User: A proline, flanked by a lysine and a tyrosine, marks a loop at the site on this target, a response regulator from Leptolyngbyales.

The target sequence, possibly a single domain, is: MNREDAVLQSSAQGLVLSAEVNIAEVNIIDGQPLILTVDDQDDNRMLSALILEGLGCSYISACDGETALELSRFYQPALILLDITLPHLSGVEVLQKLRQNPETSKIPIIAVTAMAMAGDRERLLAVGFDDYVSKPYTIEELEARIQHNLNSSSAPALC

The starting design, an 82-residue minibinder, is: SLEEEREERRIRRIINGSLKLIDDIIEKLKELPDKEKAEEYYKEVEEIYEELIEKMNDPGATLEDFFELYIKLILIEIRLEQ

Co-folded model of the target and the binder:
């Protein structure tokens, strides 16, 4: 199944994606939790995609915050990996919009940040992120954060 | 086997991504005003590139080996953006 087929099948579930949706990559595996990754840099999206493929997870990647909002509503991911430094609509702004919408307000959101300084964790959690990870992350680091946050929701365990 | 073919595709993908990232970093280093700092980064990238070539020629190299190199390149890119 190619990327276009996956998107079209999902839209048949009663939701229509806008024409401006910028999906970078899609990998849907039946019965696996769907992870949405959001990062404007190709290199970071490739890192997460390869890790998630190796873990056997379903994933969709978005290049910008507005696409992330549309995909979150449409696909209802089990978890979002959200880069805090995005052009235009920042990761904190994306978080705020997701929390304001009842359809997406309960989705676990892991902040992805370039450097964790003293107090950054507390600040990220205070604004509403459920967890954080420093980039670049290792396979072990990403898996642990995903599993921890999937266990705190009703989504199935990490594949 | 199909499993080996899938791993080969992932390895090829990360090798190609690493080479592209190396090119991108080198272009950024040309624009860095601090020439001594740029030279330090250039040496670091050169060592990673040499290791990448070595792993490409190593039949025992694993996907994890290429992940390590790719992660090092992303870390350099992050430091350059600061």
């Amino acid at each position: 199944m190619n990327r276009e087929d996956a998107v079209l099948q999902s839209s048949a579930q009663g939701l229509v994606l806008s024409a401006e949706v910028n999906i970078a990559e899609v990998n849907i595996i039946d019965g696996q939790p769907l992870i949405l990754t959001v990062d404007d840099q190709d290199d970071n999206r490739m890192l997460s995609a390869l890790i998630l493929e190796g873990l056997g997870c379903s994933y969709i990647s978005a290049c910008d915050g507005e696409t992330a909002l549309e995909l979150s509503r449409f696909y209802q991911p089990a978890l979002i990996l959200l880069d805090i430094t995005l052009p235009h609509l920042s990761g904190v702004e994306v978080l705020q919009k997701l929390r304001q919408n009842p359809e997406t307000s309960k989705i676990p959101i892991i902040a992805v940040t370039a450097m964790a300084m003293a107090g950054d964790r507390e600040r990220l959690l205070a604004v509403g992120f459920d967890d954080y990870v420093s980039k670049p992350y290792t396979i072990e680091e990403l898996e642990a954060r995903i599993q921890h946050n999937l266990n705190s929701s009703s989504a199935p365990a990490l594949c | 086997s199909l499993e080996e073919e899938r791993e080969e595709r992932r390895i090829r993908r990360i090798i190609n991504g690493s080479l592209k990232l190396i090119d991108d970093i080198i272009e950024k280093l040309k624009e860095l005003p601090d020439k001594e700092k740029a030279e330090e980064y250039y040496k670091e990238v050169e060592e990673i590139y040499e290791e990448l070539i070595e792993k490409m020629n190593d039949p025992g190299a694993t996907l994890e080996d290429f992940f390590e190199l790719y992660i090092k390149l992303i870390l350099i890119e992050i430091r350059l953006e600061q």

How is each change to the binder judged?

Expert: Every structure and outcome here is computed from a model of the complex, not measured. Each round is compared with the template, the best design so far.

User: The starting design has no reliable pose, so its contacts are unknown. I'm curious whether p.Leu21Phe, p.Ile71Thr and p.Glu77Pro leave the target bound more firmly.

Expert: No, less firmly in the prediction, and there is still no clear pose. Proline may disrupt the binder's third helix, but no contacts explain the result.

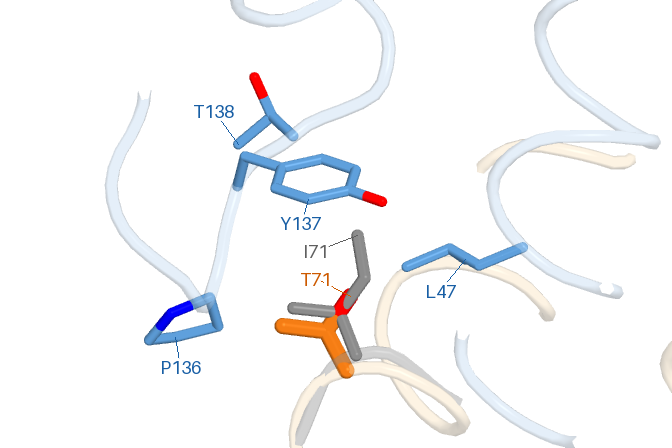
The change p.Ile71Thr is shown with the old side chain gray, the new one orange, and target Leu47, Pro136, Tyr137 and Thr138 blue. The close-ups each come from a single predicted structure, whose polar contacts are dashed; the text follows the consensus of the predictions, so the two can differ.

User: Suppose that same unplaced template acquires p.Asp24Arg, p.Tyr70Phe and p.Glu77Lys. Which way would binding move?

Expert: Upward, the model suggests, and this becomes the template. A pose emerges: binder Arg24 forms a salt bridge with target Asp42, and binder Phe70 rests against target Asp43, Met46 and Leu47. Binder Lys77 hydrogen-bonds to target Gln41 and pairs with Asp43. Replacing two acids with bases probably suits this acidic patch, though no single change can take the credit.

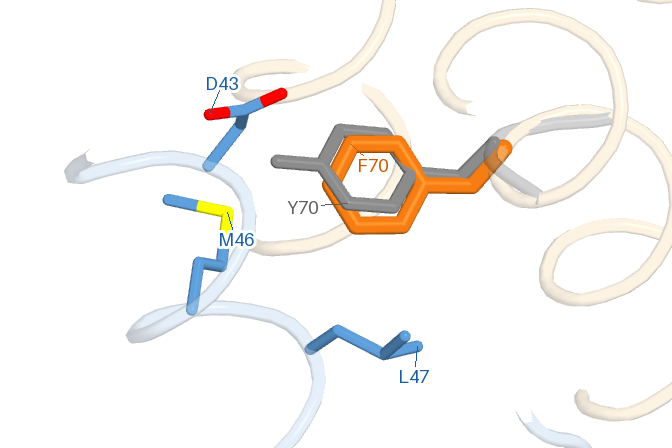
The change p.Tyr70Phe appears with target Asp43, Met46 and Leu47.

User: Binder Phe67 nestles among target Leu47, Leu50, Ile51 and Ile139, Ile78 meets target Lys135, and Gln82 grazes target Ala114. Briefly: p.Phe67His, p.Ile78Val, p.Gln82Arg and binding?

Expert: They are predicted to impair it severely, leaving no dependable pose. Histidine may be too polar for that hydrophobic cluster, although the other changes could contribute.

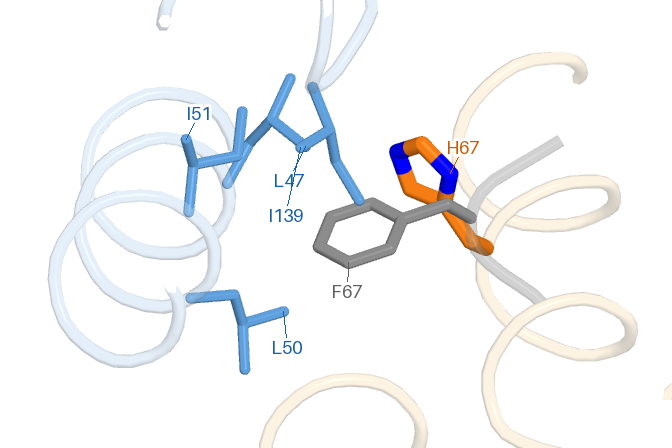
Target Leu47, Leu50, Ile51 and Ile139 are drawn around p.Phe67His.

User: Binder Ile14 touches target Leu50, Ile71 lies against target Pro136 and Thr138, and Gln82 brushes target Ala114. Tighter or looser after p.Ile14Phe, p.Ile71Ser and p.Gln82Leu?

Expert: Looser, as modelled, and the placement becomes uncertain. Serine may offer the target loop too little surface, or phenylalanine may crowd target Leu50.

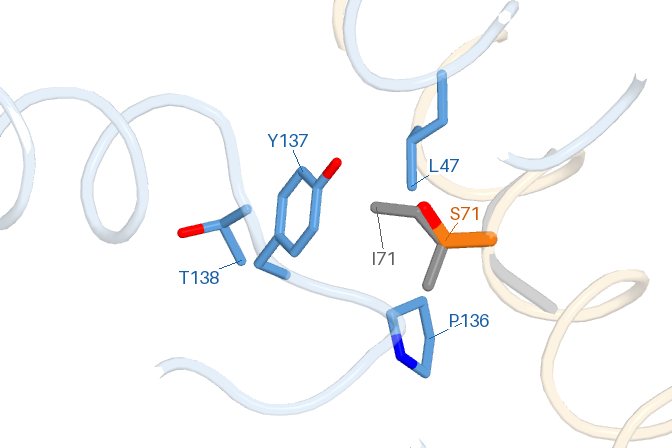
The change p.Ile71Ser appears with target Leu47, Pro136, Tyr137 and Thr138.

User: Binder Leu21 and Lys77 both contact target Asp43, and the lysine also reaches target Gln41. Is the effect of p.Leu21Arg with p.Lys77Tyr on affinity positive, negative or null?

Expert: Strongly negative in the prediction, with no trustworthy pose. Tyrosine cannot form the lysine's salt bridge, and a new charge at binder position 21 apparently fails to compensate.

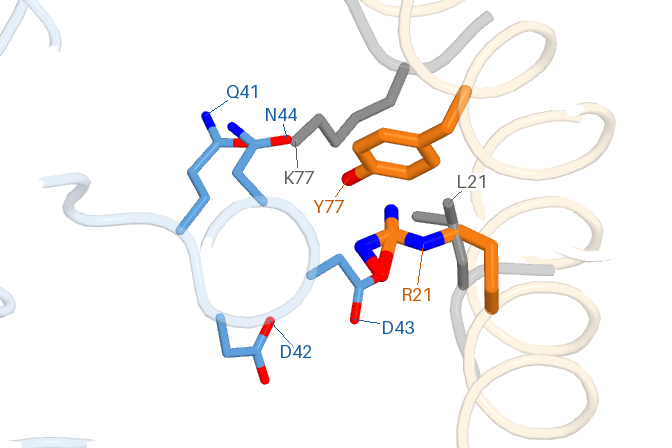
The changes p.Lys77Tyr and p.Leu21Arg appear with target Gln41, Asp42, Asp43 and Asn44.

User: Binder Leu21 leans on target Asp43, while binder Glu64 sits near the like-charged target Glu140. Do p.Leu21Phe and p.Glu64Tyr leave the target held more firmly?

Expert: No, far less firmly, by computation, and the binder has no settled position. Removing a repulsion ought to help, so perhaps one or both rings are too bulky here.

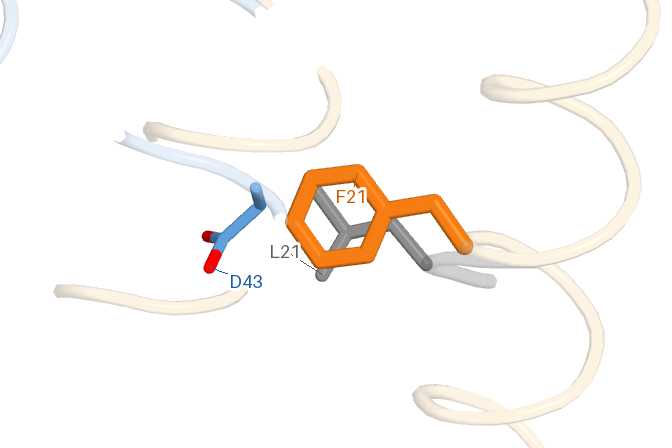
The change p.Leu21Phe is shown beside target Asp43.

User: Binder Ile74 contacts target Leu47 and Pro136, and binder Leu75 shares that proline. If the template acquired p.Ile74Thr and p.Leu75Pro, where would binding go?

Expert: Downward, most likely, and the model cannot place the binder with confidence. Proline probably distorts the third helix, while threonine supplies less hydrophobic surface.

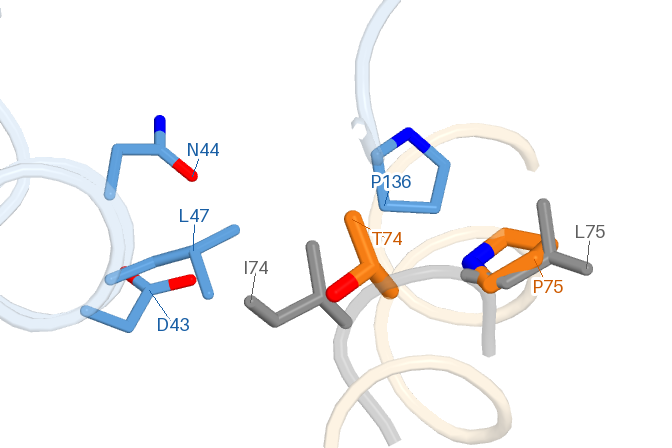
Target Asp43, Asn44, Leu47 and Pro136 accompany p.Ile74Thr and p.Leu75Pro.

User: Binder Lys77 engages target Gln41 and Asp43, and Ile78 rests on target Lys135. In short: p.Lys77Gln, p.Ile78Lys and binding?

Expert: They greatly impair predicted binding, and no convincing pose remains. Moving the positive charge along by one residue plausibly sacrifices the salt bridge and sets lysine against lysine.

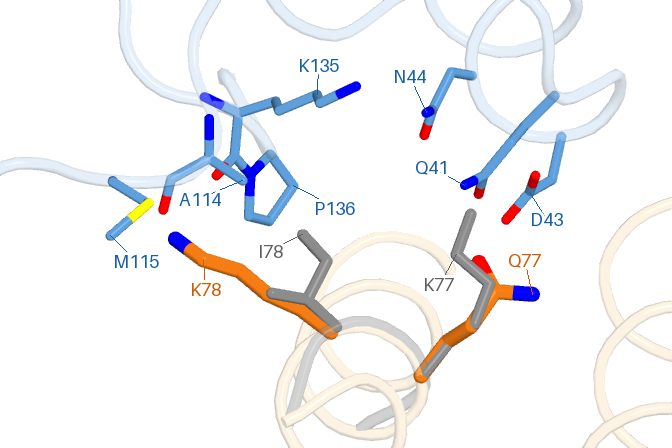
The changes p.Ile78Lys and p.Lys77Gln are laid onto the template's pose, with target Gln41, Asp43, Lys135 and Pro136.

User: Binder Arg13 forms salt bridges with target Glu25 and Glu53 and touches Leu50, while binder Phe67 occupies the hydrophobic cluster. Tighter or looser after p.Arg13Pro and p.Phe67Tyr?

Expert: Much looser is the prediction, without a reliable pose. Proline removes the charge and may bend the first helix, and tyrosine's hydroxyl may be unwelcome among nonpolar side chains.

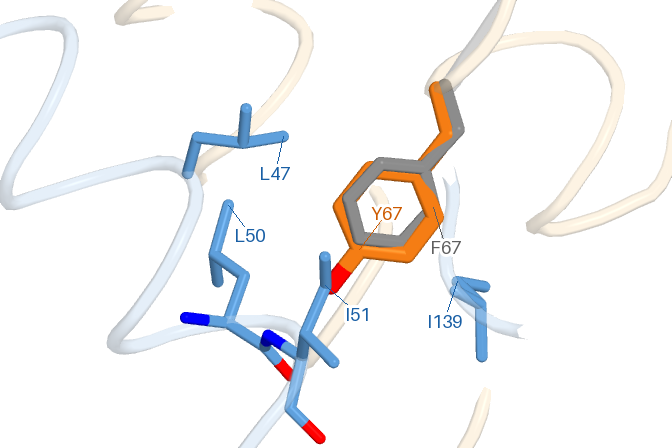
The change p.Phe67Tyr is laid onto the template's pose, with target Leu47, Leu50, Ile51 and Ile139.

User: Binder Ile74 touches target Leu47 and Pro136, and Ile78 touches target Lys135. Is the effect of p.Ile74Leu with p.Ile78Gln on affinity positive, negative or null?

Expert: Positive, as computed, and both enter the template. Binder Leu74 contacts target Asp43 and Pro136, while Gln78 only skims target Ala114, Lys135 and Pro136. Elsewhere in the binder, Arg13 reaches target Met46, and Arg24 gains a salt bridge to target Asp43 as Leu21 loses touch with it. Leucine's shape may fit better, or glutamine may suit the interface's edge.

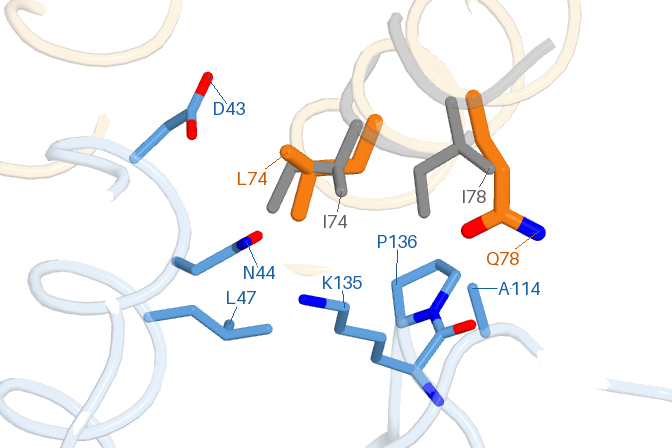
The changes p.Ile74Leu and p.Ile78Gln appear with target Asp43, Leu47, Ala114, Lys135 and Pro136.

User: Binder Ile71 lies on target Pro136 and Thr138, and binder Leu75 also meets that proline. I'd like to know whether p.Ile71Trp and p.Leu75Ala leave the target bound more firmly.

Expert: Yes, far more firmly in the model, so both are carried forward. The pose shifts, with binder Trp71 spanning target Leu47, Lys135, Pro136 and Tyr137 and hydrogen-bonding to the Tyr137 backbone. Binder Ala75 makes no lasting contact. Binder Leu63 gains target Ile139, Phe67 gains target Tyr137, and Leu74 leaves target Pro136. The indole probably supplies both a broad surface and a hydrogen-bond donor, and alanine may make room for it.

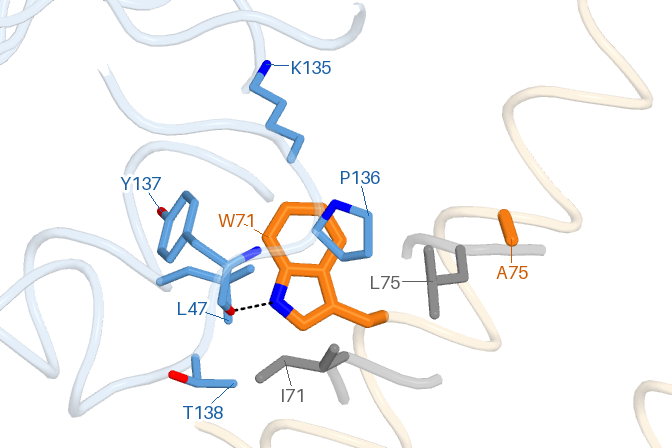
Target Leu47, Lys135, Pro136, Tyr137 and Thr138 accompany p.Ile71Trp and p.Leu75Ala.

User: Binder Arg10 touches target Leu50 and hydrogen-bonds to its backbone. Binder Phe67 now contacts target Leu47, Ile51, Tyr137 and Ile139, and Lys77 still holds target Gln41 and Asp43. Which way would binding move with p.Arg10Lys, p.Phe67Asn and p.Lys77Arg?

Expert: Steeply downward, by prediction, with no clear pose. Two changes preserve charge, so the small, polar asparagine is the likeliest cause, though it is not isolated.

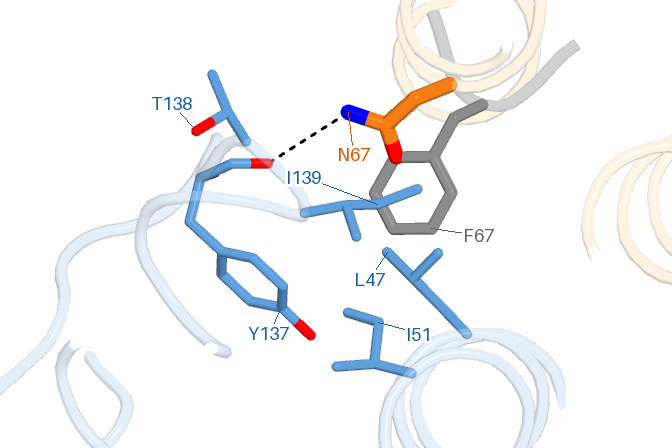
The change p.Phe67Asn appears with target Leu47, Ile51, Tyr137 and Ile139.

User: Binder Arg13 bridges target Glu25 and Glu53 and lies along Met46 and Leu50. Binder Trp71 covers target Leu47 and the Pro136 loop. Briefly: p.Arg13Lys, p.Trp71Ile and binding?

Expert: They badly impair modelled binding. Binder Lys13 keeps only target Glu25 and Leu50, and Ile71 only target Leu47 and Pro136. The pose shifts, and binder Gln78 hydrogen-bonds to the target's Lys135 backbone, but binder Leu63 and Phe67 lose target Ile139 and Tyr137, respectively. Both replacements seem to lack the reach of the originals.

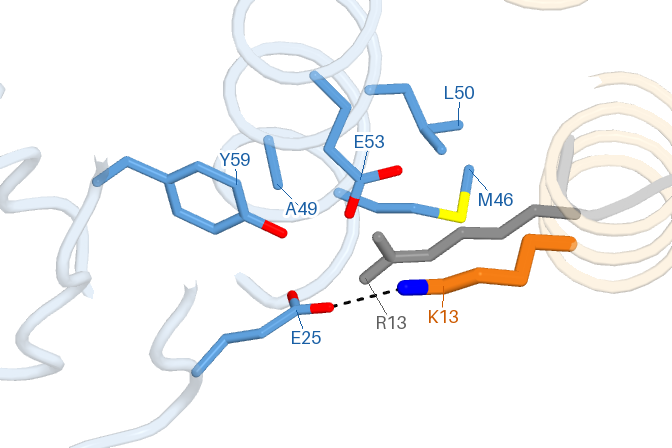
Target Glu25, Met46, Leu50 and Glu53 are drawn around p.Arg13Lys.

User: In the template, Arg13 pairs with both target glutamates, Leu21 again touches target Asp43, and Phe67 fills the hydrophobic cluster. Tighter or looser after p.Arg13Leu, p.Leu21Glu and p.Phe67Leu?

Expert: Far looser, as computed, with no credible placement. Lost salt bridges, an acid beside target Asp43 and a smaller side chain in the cluster could each contribute.

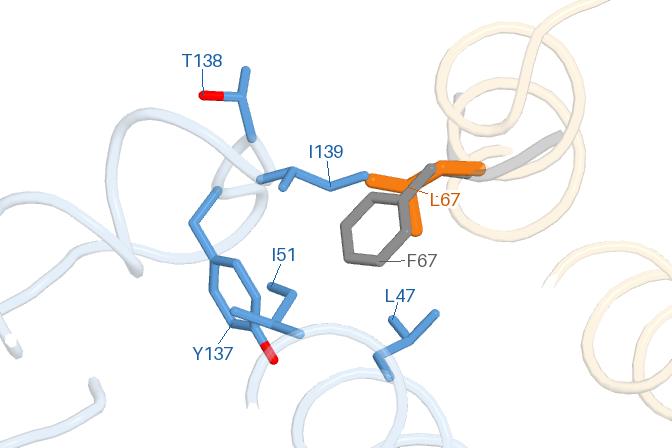
The change p.Phe67Leu is laid onto the template's pose, with target Leu47, Ile51, Tyr137 and Ile139.

User: Binder Arg10 and Trp71 hydrogen-bond to the target backbone at Leu50 and Tyr137, respectively. Is the effect of p.Arg10Gln with p.Trp71Arg on affinity positive, negative or null?

Expert: Heavily negative, the model indicates. Binder Gln10 touches target Leu50 and hydrogen-bonds to Glu53, while binder Arg71 runs along the target loop and bonds to the Pro136 backbone. In the shifted pose, binder Arg13 loses target Glu53, Glu64 nears target Glu140, and binder Leu63 and Phe67 again lose target Ile139 and Tyr137. The new hydrogen bonds apparently cannot offset those costs.

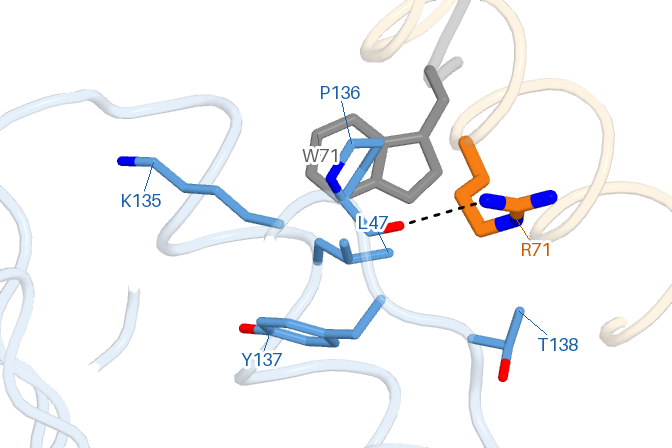
The change p.Trp71Arg appears with target Leu47, Pro136, Tyr137 and Thr138.

User: Binder Phe70 rests on target Asp43, Met46 and Leu47, next to binder Trp71 on the loop. Do p.Phe70Tyr and p.Trp71Phe leave the target bound more firmly?

Expert: No, much less firmly in the prediction. Binder Tyr70 keeps those partners and adds a hydrogen bond to the target's Asp43 backbone. Binder Phe71 touches target Leu47, Thr138 and Ile139 but has no donor for the Tyr137 backbone. The pose shifts, and binder Leu63 and Phe67 lose the same contacts as before. That loss accompanies every replacement of Trp71, suggesting that tryptophan sets the pose.

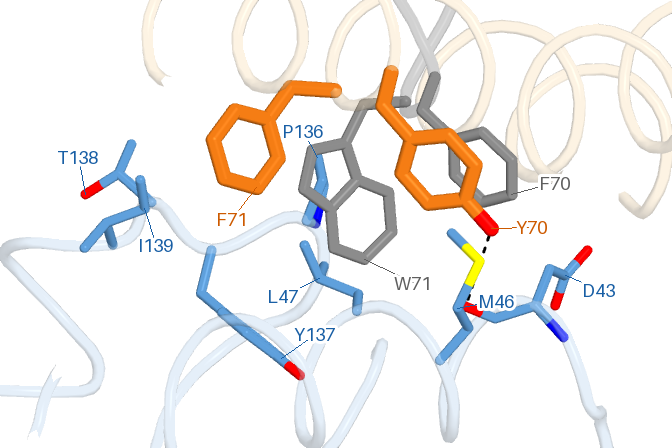
The changes p.Trp71Phe and p.Phe70Tyr appear with target Asp43, Met46, Leu47, Tyr137, Thr138 and Ile139.

User: With binder Arg13 on the two target glutamates and binder Phe67 in the cluster, where would p.Arg13Glu and p.Phe67Val send binding?

Expert: Downward, as modelled. Binder Glu13 faces the like charge of target Glu53, and Val67 reaches only target Leu47 and Ile139. The pose shifts, bringing binder Leu63 to target Leu50, and binder Glu64 to target Thr138 and the Ile139 backbone. Repulsion and thinner packing probably outweigh those gains.

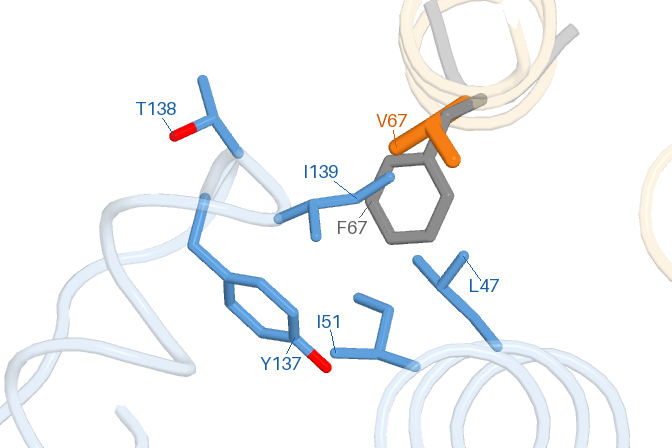
Target Leu47, Ile51, Tyr137 and Ile139 are drawn around p.Phe67Val.

User: Which design comes out best overall?

Expert: The one carrying p.Asp24Arg, p.Tyr70Phe, p.Ile71Trp, p.Ile74Leu, p.Leu75Ala, p.Glu77Lys and p.Ile78Gln. It is predicted to bind far better than the start, with a confidently modelled interface.

Its sequence is: SLEEEREERRIRRIINGSLKLIDRIIEKLKELPDKEKAEEYYKEVEEIYEELIEKMNDPGATLEDFFELFWKLLAIKQRLEQ

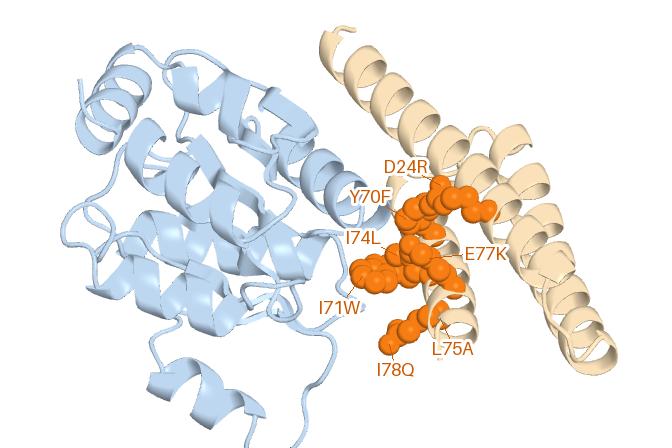
The whole final complex shows the target pale blue, the binder pale orange, and side chains that differ from the start as orange spheres.

User: What does this target want from a binder?

Expert: The predictions favor an aromatic core flanked by positive charges, though the changes came in groups, so individual roles are inferred. On the binder's third helix, they favor Phe67 and Phe70 over the hydrophobic patch around target Leu47, and Trp71 against the target's Pro136 loop, bonded to the Tyr137 backbone. Binder Ile14, Leu21, Leu63 and Leu74 add aliphatic packing, with small Ala75 and neutral Gln78 at the margin.

For the target's acidic flanks, they favor binder Arg13 at target Glu25 and Glu53, and binder Arg24 and Lys77 at target Asp43. Binder Arg10 adds a hydrogen bond to the target's Leu50 backbone.

They disfavor designs with smaller or more polar residues at binder position 67, replacements for Trp71, lost positive charge at 13 or 77, bulky or charged residues at 21, or proline in either contacting helix.